# Substitutions in a nanobody against a tetratricopeptide repeat protein

The target was a tetratricopeptide repeat protein from an Acidobacteriota bacterium, possibly a single domain of it: MSSRIETLRSFLEASPDDCFVRYGLAQEHVKAGADEAAIEEFQRILAIDPTYQAAYYHAGRAHQRLGQNSAAGDVFERGIEMSVTNGDPHARSELEAALAELPSSN

The starting binder was a 118-residue nanobody: QVQLVESGGGLVQAGGSLRLSCAASGSTGNISVMGWYRQAPGKERELVAAIFVTRGSIYYADSVKGRFTISRDNAKNTVYLQMNSLKPEDTAVYYCAALSRRYNDIYWGQGTQVTVSS

The predicted pose of the binder on its target:
């Protein structure tokens, strides 16, 4: 009866702006291969808390899996900027590597 | 890994009180939510109360507001549910649940029976 998604949804109904719970739901969508749904949740996280560092990486990867390389690049670049603000050199390195993997335009 | 151990359930008369405890052990530093669900016979499991550790907020279901109080002892990683003014409708198995933010893991206790007699 109690699936992981059902549990996360009930916590999220109880606290709609809890970005950690919403991040969990987004990651369940990633595991299920529902990258469009995952992106919607990551976007909501970043609208609520733009400093939520992990959301940039995973949103960008979801865009990449959908073949949305321009959107992936944009969110990776925003994440790199935020990693400087957050003082998070590990996140910066991770995002820079992900950005470098994207095909060049033209 | 997180383990949850519940205690405090039992038989009580209507109008009485019980206090449930849920002790978390193991890798507890990443717990983002701790809460209580209940499941009455023939009904779906429902969230009763929760502490959202990151935001510092508390949730109560409408059916228990003003009667139940959730609290947390951070030093012990233990969550309590004080249940006052109990009604027969509160009869259920009560489950502790925890969400770990780092691994996105959900942990459940085994449940503790609460029976409220008229």
């Amino acid at each position: 009866m109690s699936s992981r998604i059902e549990t996360l949804r009930s916590f999220l109904e109880a606290s709609p702006d809890d970005c950690f719970v919403r991040y969990g739901l987004a990651q369940e969508h990633v595991k299920a291969g529902a990258d469009e749904a995952a992106i919607e949740e990551f976007q909501r996280i970043l609208a609520i808390d733009p400093t939520y560092q992990a959301a940039y990486y995973h949103a960008g990867r979801a865009h990449q899996r959908l073949g949305q390389n321009s959107a992936a690049g944009d969110v990776f670049e925003r994440g790199i900027e935020m990693s400087v603000t957050n003082g998070d050199p590990h996140a910066r390195s991770e995002l820079e590597a992900a950005l470098a993997e994207l095909p060049s335009s033209n | 890994q997180v383990q949850l151990v519940e205690s405090g359930g039992g038989l009580v008369q209507a109008g009485g009180s019980l206090r449930l405890s849920c002790a978390a052990s193991g890798s507890t530093g990443n717990i983002s939510v701790m809460g209580w669900y209940r499941q009455a016979p023939g009904k779906e499991r429902e969230l009763v109360a929760a502490i959202f550790v990151t935001r510092g907020s508390i949730y109560y279901a409408d059916s228990v507001k003003g009667r139940f109080t959730i609290s947390r002892d951070n030093a012990k990683n233990t969550v309590y549910l004080q249940m006052n003014s109990l009604k027969p409708e509160d009869t259920a198995v009560y489950y502790c649940a925890a969400l770990s933010r780092r691994y996105n893991d959900i942990y459940w206790g085994q449940g503790t029976q609460v029976t409220v007699s008229s």

The site lay mostly on target helices, which carried R4, T7, L8, S10, F11, E13 and A14, then F20, V21, Y23 and G24. Target loops added S15, D18 and Y52. Numbering runs sequentially along each chain, with no antibody scheme, and CDR1 to CDR3 are the nanobody's variable loops.

Every structure and binding outcome here was computed, and none was measured. Each design was made from, and compared with, the best so far, called the incumbent.

## 1. T54M, Y59V, A97D, L99F

The starting nanobody could not be placed reliably on the target, so its contacts were unknown. This design made T54M and Y59V in CDR2, and A97D and L99F in CDR3. Next to the incumbent, it was predicted to bind worse. Its placement was also uncertain, leaving no contacts to explain why.

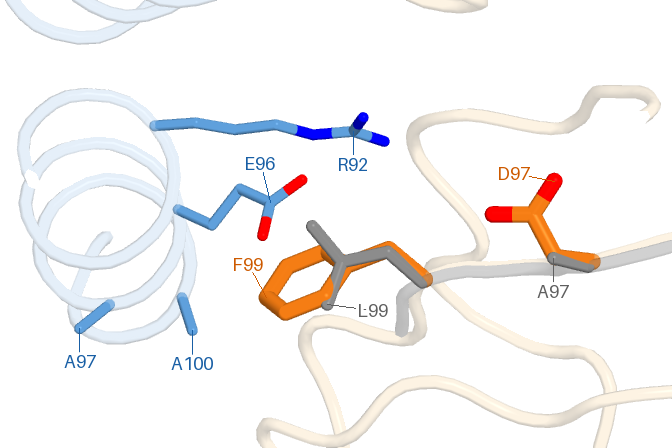
L99F and A97D near target R92, E96 and A100, with the old binder overlaid on the new pose, old side chains gray, new ones orange and target residues blue. Each close-up shows one of several predicted models, with close polar atoms joined by dashes; the description keeps to bonds found in a majority of the models.

## 2. V33S, F52L, T54S, R55L

V33S made a CDR1 position polar, while F52L, T54S and R55L removed a ring, a methyl group and a charge from CDR2. For predicted binding, the combination was detrimental. No dependable pose emerged, and no single substitution could be blamed.

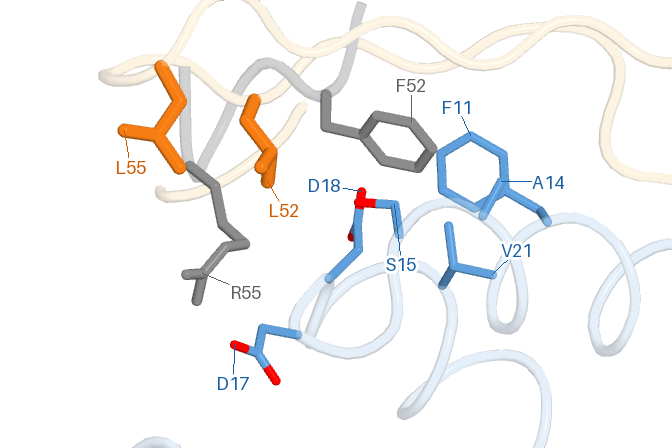
F52L and R55L with target F11, A14, S15 and D18.

## 3. Y59V, L99W

Y59V took an aromatic ring out of CDR2, and L99W put a larger aromatic group into CDR3. With these applied, binding was expected to go down. The model again settled on no clear arrangement.

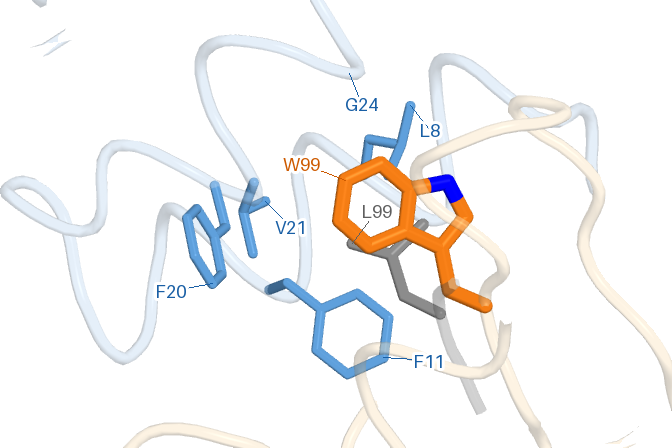
L99W with target L8, F11, F20 and V21.

## 4. S32L, F52L

Leucine replaced both the small, polar S32 in CDR1 and the aromatic F52 in CDR2. Of the incumbent and this variant, the better predicted binder was the incumbent. Neither had a trustworthy interface from which to infer a cause.

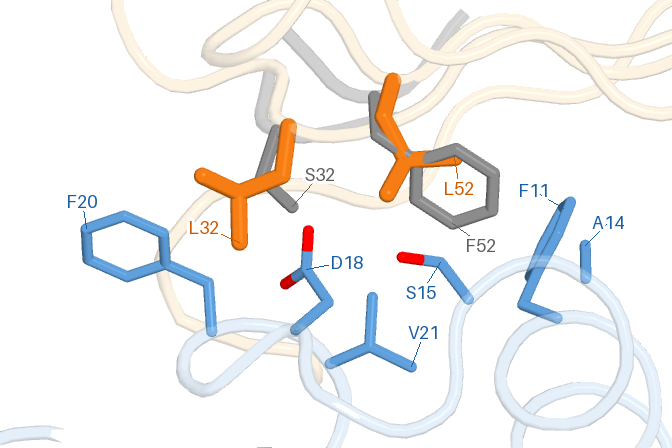
F52L and S32L with target A14, S15, D18 and F20.

## 5. A50M, R101F

A50M lengthened a CDR2 side chain, and R101F exchanged a CDR3 charge for a nonpolar ring. Compared with the incumbent, the variant was modelled as binding less well. The added hydrophobic surface did not yield a convincing pose.

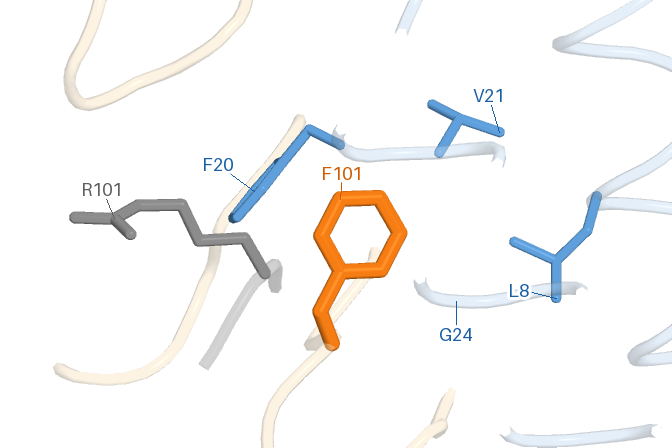
R101F with target L8, F20, V21 and G24.

## 6. T54R, I106Y

T54R added a positive charge to CDR2, and I106Y added an aromatic ring to CDR3. As far as computed binding went, the pair was unfavorable. How this nanobody sat on the target remained unresolved.

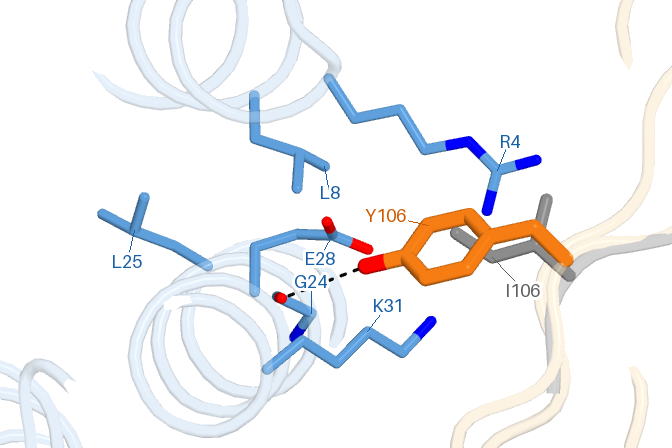
I106Y near target R4, L8, G24 and E28, with the old binder overlaid on the new pose.

## 7. V33I, M34V, R101Y, N104Y

Still on the starting sequence, V33I and M34V altered CDR1, while R101Y and N104Y placed tyrosines in CDR3. With these substitutions, predicted binding rose sharply, and the design became the incumbent.

A well-defined interface appeared. Binder I33 rested against target F11, and binder Y101 against target F20. Binder Y104 lay along target F20, Y23 and G24, hydrogen bonding to the F20 backbone and, through its own backbone, to target R4. Binder V34 made no consistent contact. Tyrosine can cover nonpolar surface while its hydroxyl reaches backbone groups, which plausibly suited the room beside a helical glycine. The gain, however, belonged to the substitutions as a group.

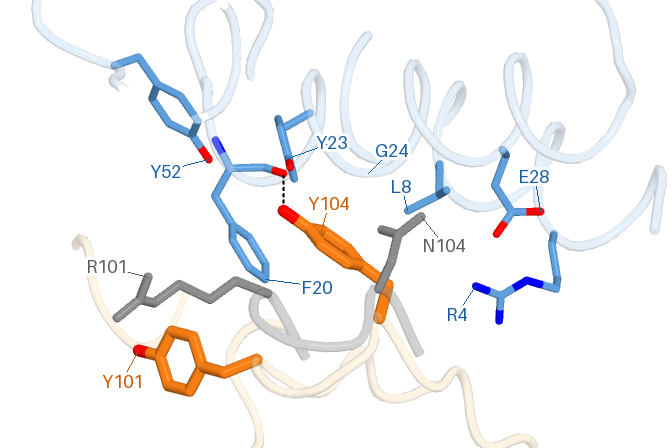
N104Y and R101Y with target R4, F20, Y23 and G24.

## 8. Y59W, S100L

Tryptophan replaced binder Y59, which lay against target A14, and leucine replaced binder S100, which only grazed target F20. Of the two designs, the variant was the better predicted binder, so both substitutions were carried forward.

Binder W59 still met target A14, and binder L100 still only brushed target F20. A broader ring may have covered the alanine better, but the contacts did not explain the gain.

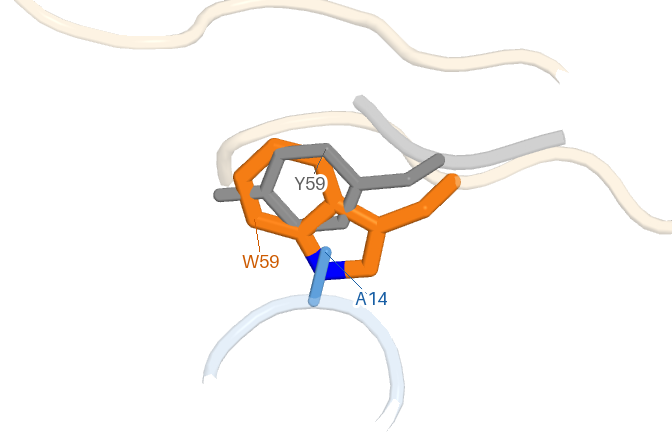
Y59W with target A14.

## 9. S32N

Binder S32, which touched target F20, became asparagine. Next to the incumbent, the variant was predicted to bind about equally well, and serine stayed.

Binder N32 touched the same ring and found no new partner. One small polar side chain apparently served as well as the other.

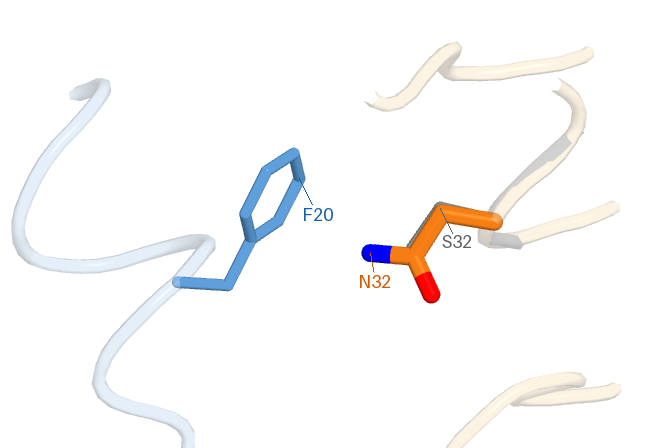
S32N with target F20.

## 10. S32W, F52E

S32W enlarged the binder residue beside target F20, and F52E replaced the ring lying on target A14 and S15 with a carboxylate. For predicted binding, the pair was strongly detrimental and was dropped.

The pose became unreliable. Glutamate may have been costly on a patch previously covered by a nonpolar ring, or tryptophan may have fitted poorly. This design could not separate those possibilities.

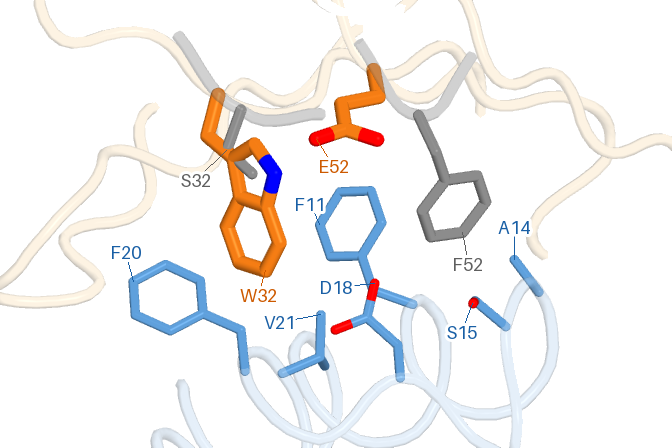
S32W and F52E with target A14, S15, D18 and F20.

## 11. F52I, Y104L

Isoleucine replaced binder F52, which covered target A14 and S15. Leucine replaced binder Y104, which lay on target F20, Y23 and G24 and by now hydrogen bonded to the backbones of F20 and G24. With these changes, binding was expected to fall, and the incumbent stayed.

Binder I52 kept target S15 but lost A14. Binder L104 retained the backbone bond to target R4, but lost the Y23 contact and the bonds to the target backbone. Elsewhere, binder W59 gained target E13 and binder L99 gained target V21, while binder S32, L47 and R55 lost contacts with target F20, F11 and S15, respectively. The aliphatic replacements probably could not match the rings' coverage or the hydroxyl's bonding.

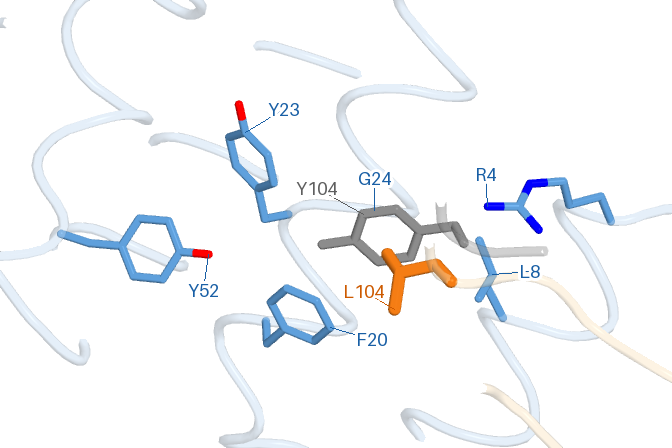
Y104L with target R4, F20, Y23 and G24.

## 12. S32Y

Binder S32, still against target F20, became tyrosine. Between variant and incumbent, the predictions favored the variant, which became the new incumbent.

Binder Y32 hydrogen bonded to target D18 and lay across D18, F20 and V21, although binder L99 lost touch with target F20. This lone substitution could take the credit. Tyrosine likely fitted because its ring covered the nonpolar patch while holding a hydroxyl out to the aspartate, which neither serine nor asparagine had reached.

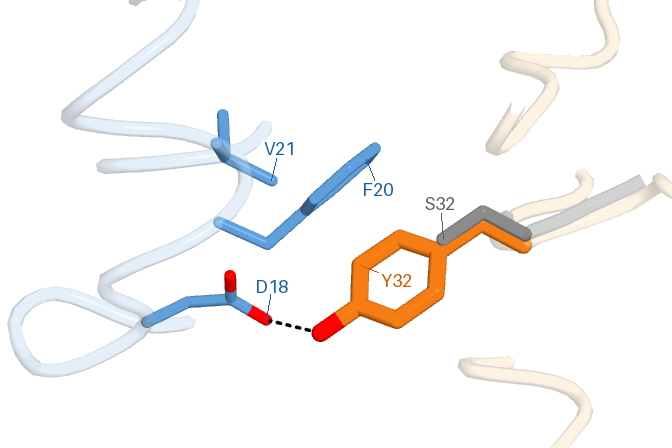
S32Y with target D18, F20 and V21.

## 13. Y32F, W59L

Y32F removed the hydroxyl from the binder residue bonded to target D18, and W59L shrank the side chain over target A14. Against the incumbent, the variant was predicted to bind far worse.

Binder F32 kept only target F20. Binder L59 touched target A14 and S15, and binder A50 gained target F11. Losing the D18 bond and V21 contact was a plausible cause, though W59L might have contributed.

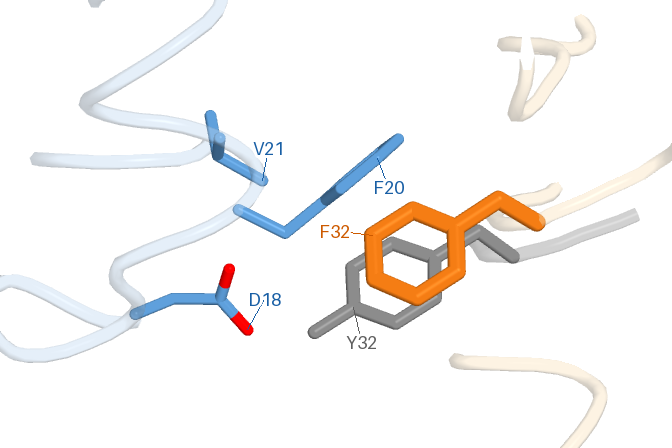
Y32F with target D18, F20 and V21.

## 14. I106F

Binder I106, which sat against target R4 and T7, became phenylalanine. In terms of modelled binding, the substitution was detrimental, and isoleucine stayed.

Binder F106 kept those partners and added target L8 and F11, but binder L99 lost target L8. The larger ring may have crowded out a well-placed neighbor, so reaching more of the target need not have meant a better fit.

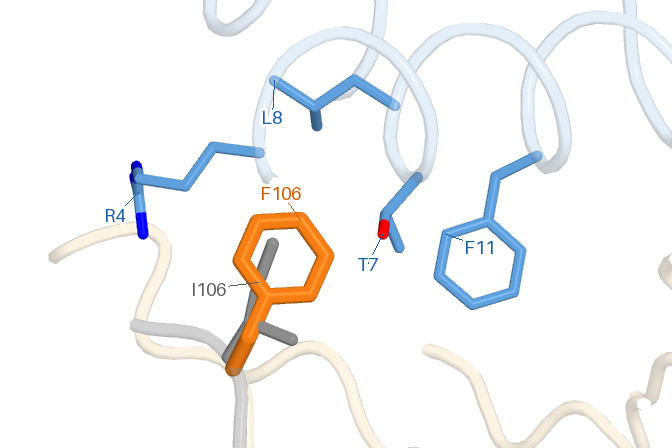
I106F with target R4, T7, L8 and F11.

## 15. Y32W, Y101W

Tryptophan replaced binder Y32, which engaged target D18, F20 and V21, and binder Y101, which leaned on target F20. With both applied, predicted binding dropped steeply.

Each tryptophan touched target F20, but binder position 32 lost target D18 and V21, as it had with phenylalanine. This again suggested that an aromatic ring alone was insufficient there, although Y101W was never tested separately.

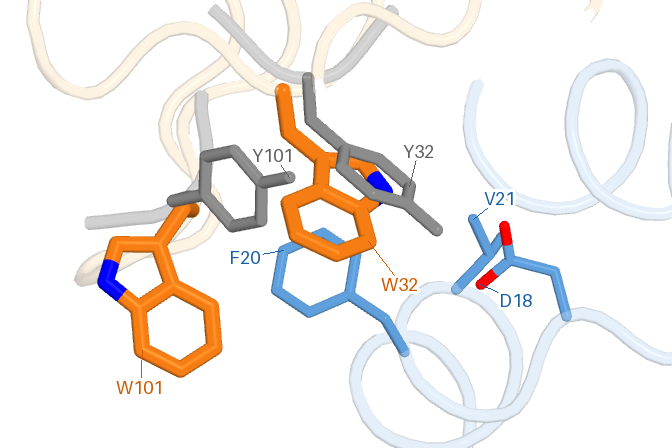
Y32W and Y101W with target D18, F20 and V21.

## 16. Y32G, L99W, L100R, I106F

Y32G removed the side chain spanning target D18, F20 and V21. L99W enlarged the binder residue on target L8 and F11, L100R put a charge near target F20, and I106F enlarged the residue on target R4 and T7. Of the two designs, the incumbent was by far the better predicted binder.

The variant had no credible pose. Loss of the tyrosine together with crowding in CDR3 was a reasonable guess at the cause.

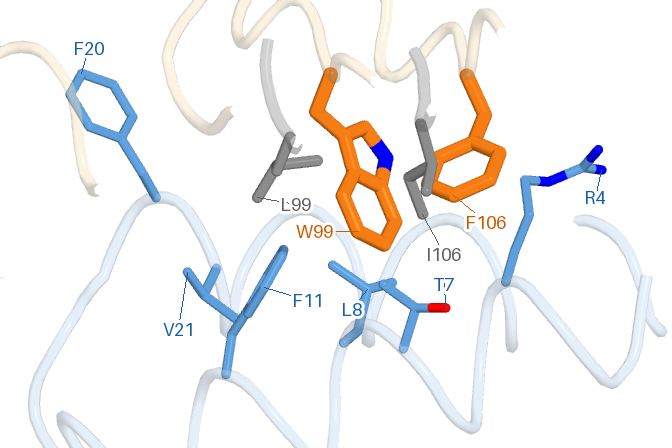
L99W and I106F with target R4, T7, L8 and F11.

## 17. W59I, Y104W

Isoleucine replaced binder W59 over target A14, and tryptophan replaced binder Y104 along target F20, Y23 and G24. Next to the incumbent, the variant was predicted to bind worse.

Both new residues kept those partners, but binder W104 lacked the hydrogen bond to the target G24 backbone. Binder F52 also lost target A14, while binder A50 gained target F11. Tryptophan may have missed tyrosine's bonding geometry, or the smaller residue at 59 may have loosened CDR2 packing.

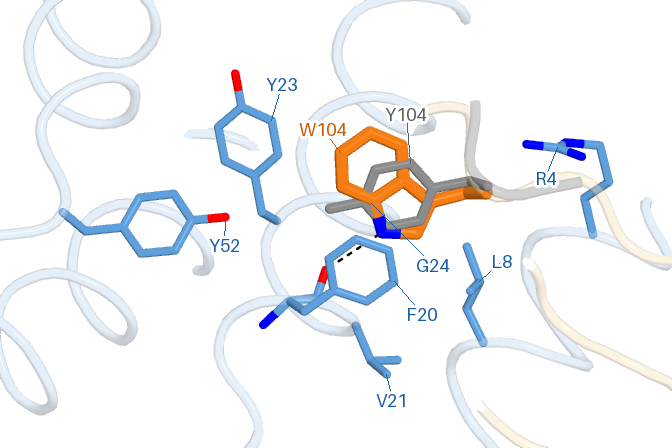
Y104W with target R4, F20, Y23 and G24.

## What this target wants from a binder

Design 12 was the best overall, with a confidently modelled interface and far better predicted binding than the start. It carried S32Y, V33I, M34V, Y59W, S100L, R101Y and N104Y.

Its sequence was: QVQLVESGGGLVQAGGSLRLSCAASGSTGNIYIVGWYRQAPGKERELVAAIFVTRGSIWYADSVKGRFTISRDNAKNTVYLQMNSLKPEDTAVYYCAALLYRYYDIYWGQGTQVTVSS

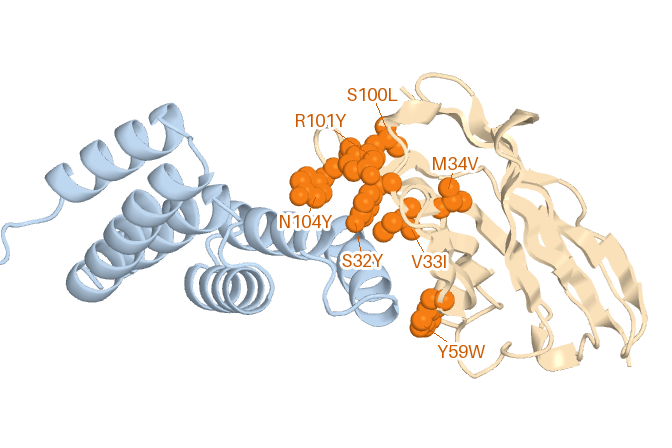
The whole final complex, with the target pale blue, the binder pale orange and side chains that differ from the start as orange spheres.

The predictions favored tyrosines around target F20, at binder positions 32, 101 and 104. The evidence was cleanest at 32, where tyrosine combined nonpolar packing with a hydrogen bond to target D18. At 104, it paired packing with bonds to the target backbone.

The favored design also surrounded target L8 and F11 with hydrophobic side chains from binder I33, Y37, L47 and L99, with Y37 hydrogen bonding to target S10. Binder I106 and W108 covered target T7, the rings of binder F52 and W59 covered target A14, and binder R55 supplied a hydrogen bond to target S15 and a salt bridge with D18. Most of these roles were read from contacts and never tested individually.

The predictions disfavored phenylalanine at 106. They also disfavored every design that replaced Y32, F52, W59, Y101 or Y104, although those changes always came in combination. Overall, they favored close-fitting side chains with polar groups placed to meet a partner over extra hydrophobic bulk alone.